# Replacements in a minibinder against 5'-nucleotidase

The binder covers a patch of Enterobacteriaceae 5'-nucleotidase made up of an exposed strand, the largely hydrophobic face of a neighboring helix, and charged flanking loops. All structures and outcomes here are predicted from modeled complexes rather than measured.

Target sequence: MAQKYLQRILLVNDDGIDAPGIKLLERVAKQLADEVWVVAPATDKSGVANSVSLREPVRVEQRAERRYAVHGTPADCVTMAVRQLMKECPPQLILSGINNGSNIGFETFLSGTVGAAITGLLLGVPSVALSQDKRPEDAVNWRTADAFCLPVLESFISRRVSTEC

Starting binder: MKKIEEKEVEVEGKEYEMKIELDEEDSKLIVELYDLDDDSDDPELEIIIYDDKENLEKLVSHLMSVL

Folding the sequences together gives this model.
Amino acid sequence: MAQKYLQRILLVNDDGIDAPGIKLLERVAKQLADEVWVVAPATDKSGVANSVSLREPVRVEQRAERRYAVHGTPADCVTMAVRQLMKECPPQLILSGINNGSNIGFETFLSGTVGAAITGLLLGVPSVALSQDKRPEDAVNWRTADAFCLPVLESFISRRVSTEC
Amino acid sequence: MKKIEEKEVEVEGKEYEMKIELDEEDSKLIVELYDLDDDSDDPELEIIIYDDKENLEKLVSHLMSVL
């Protein structure tokens, strides 16, 4: 079995928990870490009574082991994951994306994808934001993203020696 | 201050232009991949890495070497 660089990676996005970009990112992250957690905005329409009605400002639904849908912003996903869901063993890296749409210029300032990464950094976790050129989902070049993201992320991770909880 | 490096790279048998921008003021590294056959001004893929300046400088050198 190949040795992984990290124990825990957190994946978040702006496009929602069922978006194809985060599924690709999950495939990449599983090559880099023992545990991959997905905590992302819910994309389900209301009509499913799967929310917790607490007086908390943020509602969270567990969809599977290490997979949570959050009824909030991408920043809420990061905060919930780091502060509550993973507080006993925090993530060593946060990957936000892959967003279907550029993060350049004015969009970078307002991007939920970038905002989640910055939130992670402010919480003390190394963070990366990833995006690709906006296209219809059936025209997106996932092969190039898959092939290019991995060596870039490996370079970043390998230089920052992994640590335990 | 911003520093920019550019290099042609091959990804899955196709040539791209990789552009790496180190933004020291915001402590971020931007890695972009441009399709040389595309007339668009937008990158096909963009990766933004947030880290300390020194770590980012070493990362730039490493990426230019291995990619």

The fourth strand of the 67-residue binder pairs with the target's backbone at S127, A129 and S131, while nearby side chains cover target F148, V152 and F156. Each mutant is made from the current lead, initially the starting binder, and compared with it. All replacements are in the binder.

## 1. E to D at position 12, K to Q at position 58

Loop residue E12 rests against target R143 and A147, while helix residue K58 has no steady partner. The mutant scores level with the current lead and is set aside. D12 forms a salt bridge with target R143 and Q58 hydrogen-bonds to target R159, with no evident net benefit.

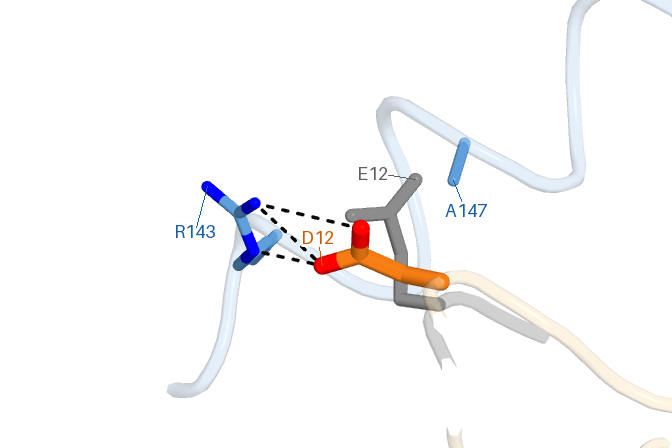
E to D at position 12, with the old side chain gray, the new one orange, and target R143 and A147 blue. In every panel, a dashed line is a polar contact in that particular model; the description keeps to bonds found in a majority of the models.

## 2. L to F at position 33

L33, on the third strand, touches target F148. Predicted affinity rises, and this mutant becomes the current lead. F33 reaches both F148 and V152 of the target, and binder V9 and Y16 also meet F148, although binder E12 and M18 lose contacts. The larger ring probably fills the space over the hydrophobic helix more completely.

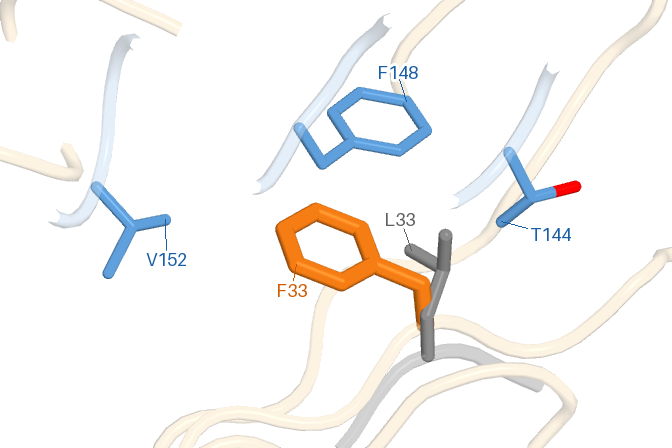
L to F at position 33, with target T144, F148 and V152.

## 3. D to P at position 38, E to N at position 44

Loop residue D38 has no steady target contact. E44 pairs with the backbone of target D133, forms a salt bridge with R135 and hydrogen-bonds to T144. Together the replacements are predicted to stabilize the complex, and both enter the current lead.

N44 keeps the backbone pairing and adds hydrogen bonds to D133, while P38 makes no lasting contact. Binder D41 and D42 now form salt bridges with target R135 and R143, respectively. Less negative charge near D133 may help, as may a stiffer loop, but neither replacement is tested alone.

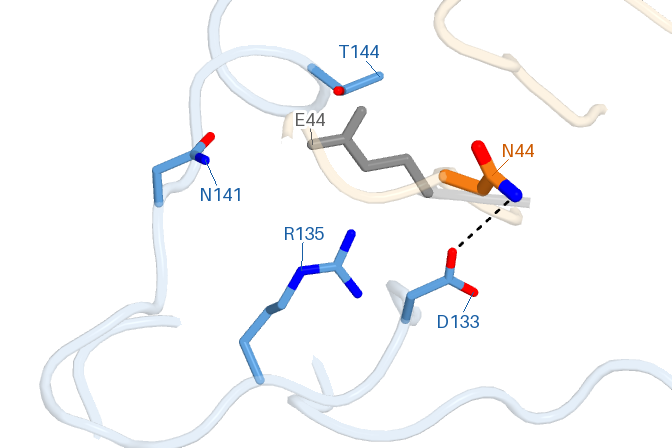
E to N at position 44, with target D133, R135, N141 and T144.

## 4. H to E at position 62, L to I at position 63

On the binder's helix, H62 hydrogen-bonds to target S155, and L63 lies against V152 and S155. Predicted affinity holds steady, so neither replacement is kept. E62 touches S155 without the hydrogen bond and I63 only grazes its partners, suggesting that a close fit here is dispensable.

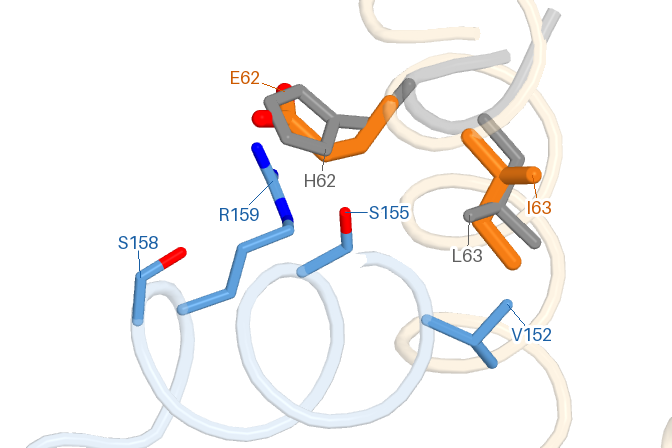
H to E at position 62 and L to I at position 63, with target V152, S155, S158 and R159.

## 5. D to N at position 42

D42 makes a salt bridge with target R143. The mutant matches the current lead in silico and is not adopted. N42 hydrogen-bonds to the same arginine, which may compensate for the lost charge pair.

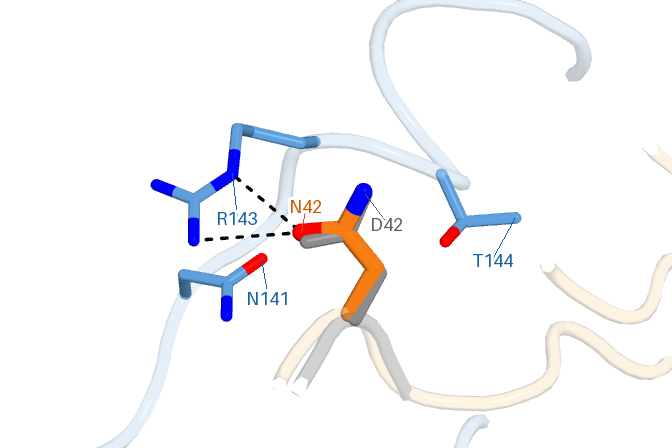
D to N at position 42, with target N141, R143 and T144.

## 6. E to R at position 32, L to I at position 63

Strand residue E32 brushes target I104, and L63 contacts target V152 and S155. Predicted binding is essentially unchanged, and the current lead stays. R32 and I63 make only glancing contact with those residues. Position 32 may be too loosely engaged for charge reversal to matter.

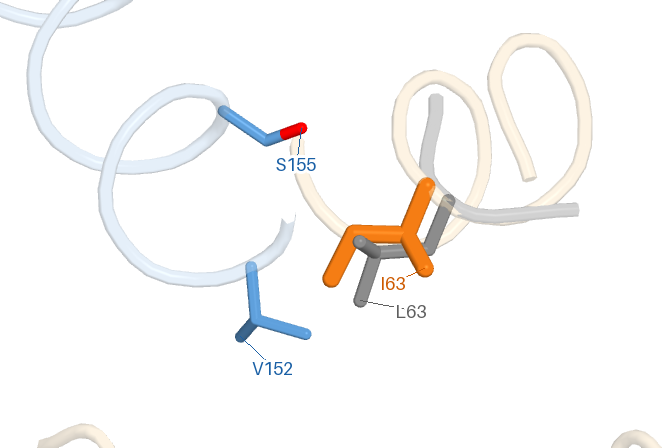
L to I at position 63, with target V152 and S155.

## 7. K to F at position 58

K58 just reaches target R159. This mutant scores about even with the current lead and is dropped. The ring lies against R159, but that contact, probably an exposed one, seems to add little.

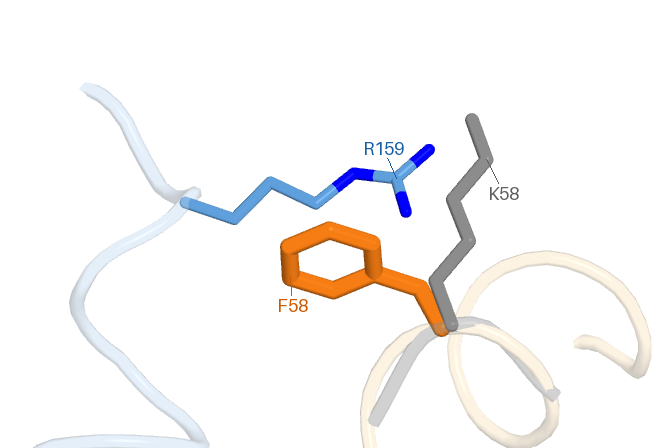
K to F at position 58, with target R159.

## 8. E to V at position 32

E32 has only marginal contact with target I104. The replacement leaves predicted affinity where it was and is not retained. Valine generally suits strands, but V32 engages I104 no more closely, which may explain the tie.

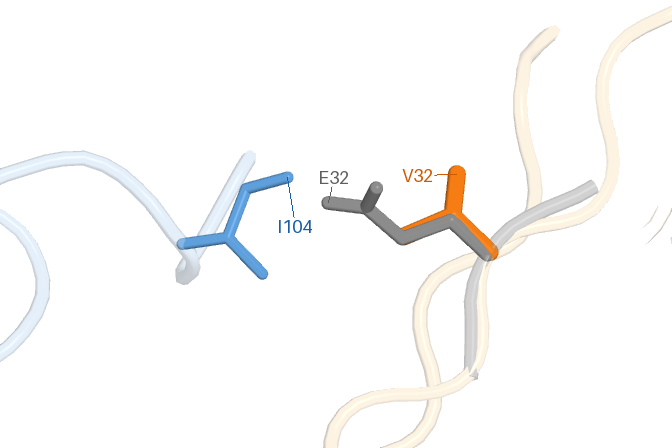
E to V at position 32, with target I104.

## 9. E to F at position 46

E46, on the pairing strand, touches target N103 and I104 and bonds to S131 through both backbone and side chain. In silico the mutant performs like the current lead, which stands. F46 keeps the I104 contact and the backbone bond, plausibly the interactions that matter here.

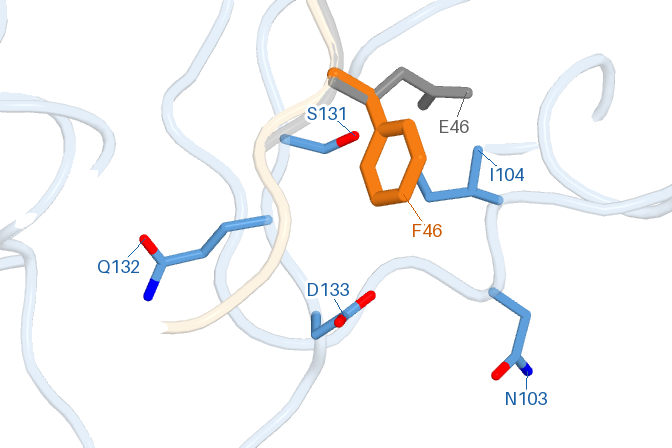
E to F at position 46, with target N103, I104, S131, Q132 and D133.

## 10. D to N at position 41, N to D at position 55

D41 forms a salt bridge with target R135 and a backbone hydrogen bond to N141, while helix residue N55 skims target R160. The complex is predicted to be about as stable as before, and the pair is discarded. N41 still leans on R135, and D55 finds no steady partner. The salt bridge appears nonessential.

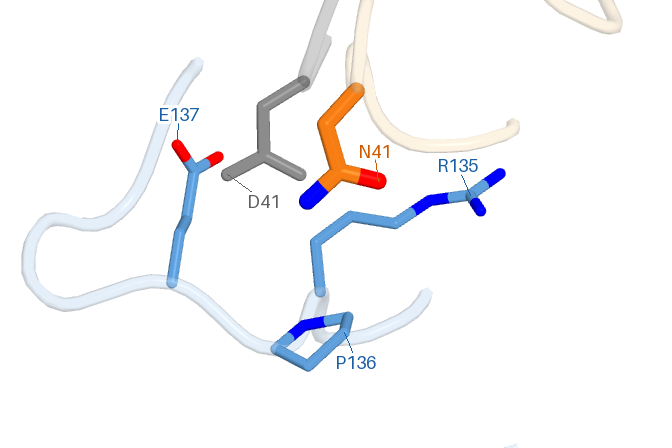
D to N at position 41, with target R135, P136 and E137.

## 11. K to L at position 58

K58 sits at the fringe of target R159. Predicted affinity hardly moves, so lysine stays. L58 is just as loosely engaged, consistent with a peripheral position that accepts varied chemistry.

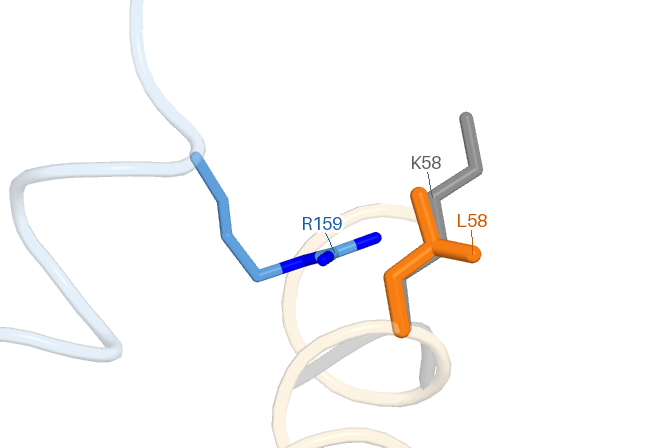
K to L at position 58, with target R159.

## 12. Y to F at position 16

Y16, on the second strand, rests on target T144 and F148. The replacement is predicted to diminish binding and is rejected. F16 touches the same residues, so the contacts do not explain the loss. Y16 hydrogen-bonds to T144 in the starting model, hinting at a polar role for the hydroxyl, though that bond is not seen in the current lead.

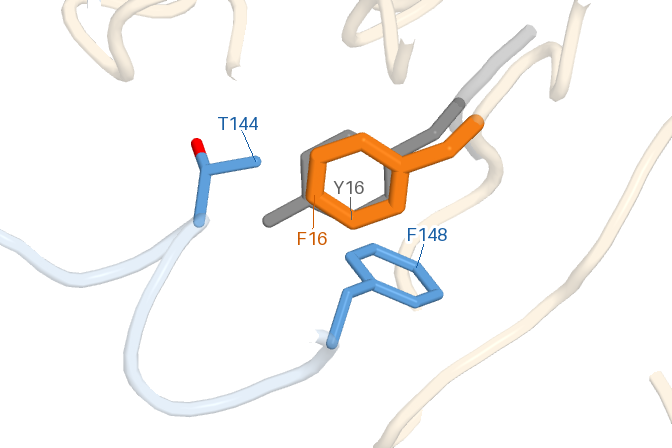
Y to F at position 16, with target T144 and F148.

## 13. D to E at position 51

Loop residue D51 touches target F156 and forms a salt bridge with R160. The mutant scores alongside the current lead and is not carried forward. The longer E51 bridges to both R159 and R160 but leaves F156, perhaps an even trade.

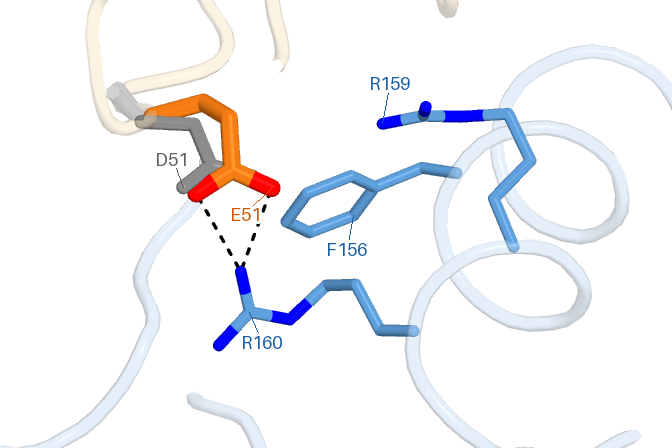
D to E at position 51, with target F156, R159 and R160.

## 14. F to M at position 33, L to Q at position 59

F33 covers target F148 and V152, and helix residue L59 meets target S155 and F156. The mutant underperforms in silico, leaving the current lead in place. M33 loses V152, while Q59 hydrogen-bonds to the F156 backbone and touches F156 and R159. Poorer hydrophobic packing is a likely cause, although either replacement or both could be responsible.

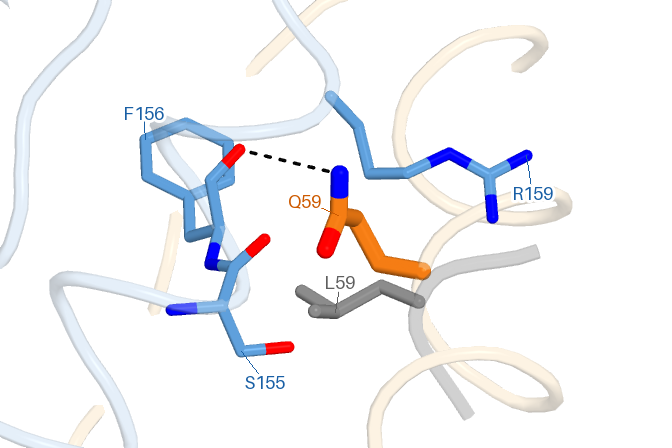
L to Q at position 59, with target S155, F156 and R159.

## 15. N to R at position 55

N55 lightly touches target R160. Predicted binding stays about the same, and asparagine remains. R55 lies against R160, where the added contact may offset repulsion between the positive charges.

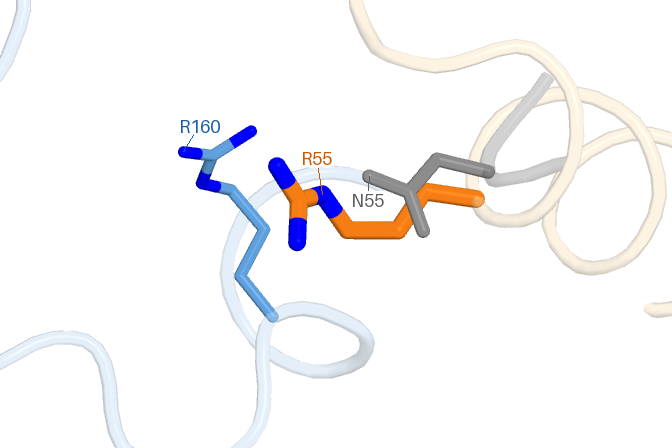
N to R at position 55, with target R160.

## 16. H to E at position 62

H62 touches and hydrogen-bonds to target S155. The mutant ties with the current lead in silico and is set aside. E62 exchanges the hydrogen bond for a salt bridge with target R159, apparently of similar worth.

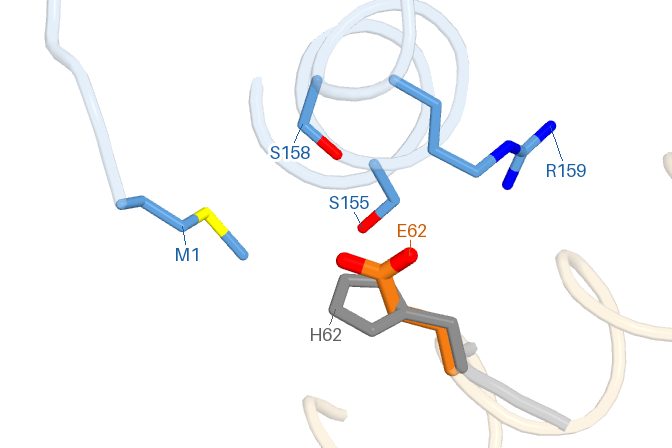
H to E at position 62, with target S155, S158 and R159.

## The final design and what the predictions favor

The best design is mutant 3, which scores above the starting binder and has a confidently predicted interface. It carries L to F at position 33, D to P at position 38 and E to N at position 44.

Final binder: MKKIEEKEVEVEGKEYEMKIELDEEDSKLIVEFYDLDPDSDDPNLEIIIYDDKENLEKLVSHLMSVL

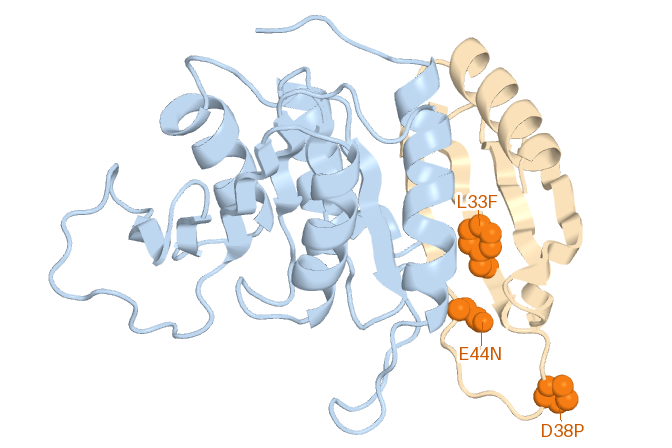
The whole final complex, with the target pale blue, the binder pale orange, and side chains that differ from the start as orange spheres.

The predictions favor a binder that pairs with the target's exposed strand and covers the adjacent helix with hydrophobic side chains. Binder positions 44, 46 and 48 supply backbone bonds to target D133, S131 and A129. Binder L45, I47 and I49 provide nonpolar packing, though none is varied here.

Over target F148 and V152, the models prefer phenylalanine to leucine at position 33, and beside target T144 they prefer tyrosine at position 16. In the binder's loop they favor P38 together with a neutral, hydrogen-bonding N44 facing target D133.

The changes to avoid are removing the hydroxyl of binder Y16 and combining loss of the F33 ring with a polar residue at position 59. Binder positions 12, 32, 41, 42, 46, 51, 55, 58, 62 and 63 tolerate the side chains tried, and adding a salt bridge at position 12, 51 or 62 brings no clear gain in predicted affinity.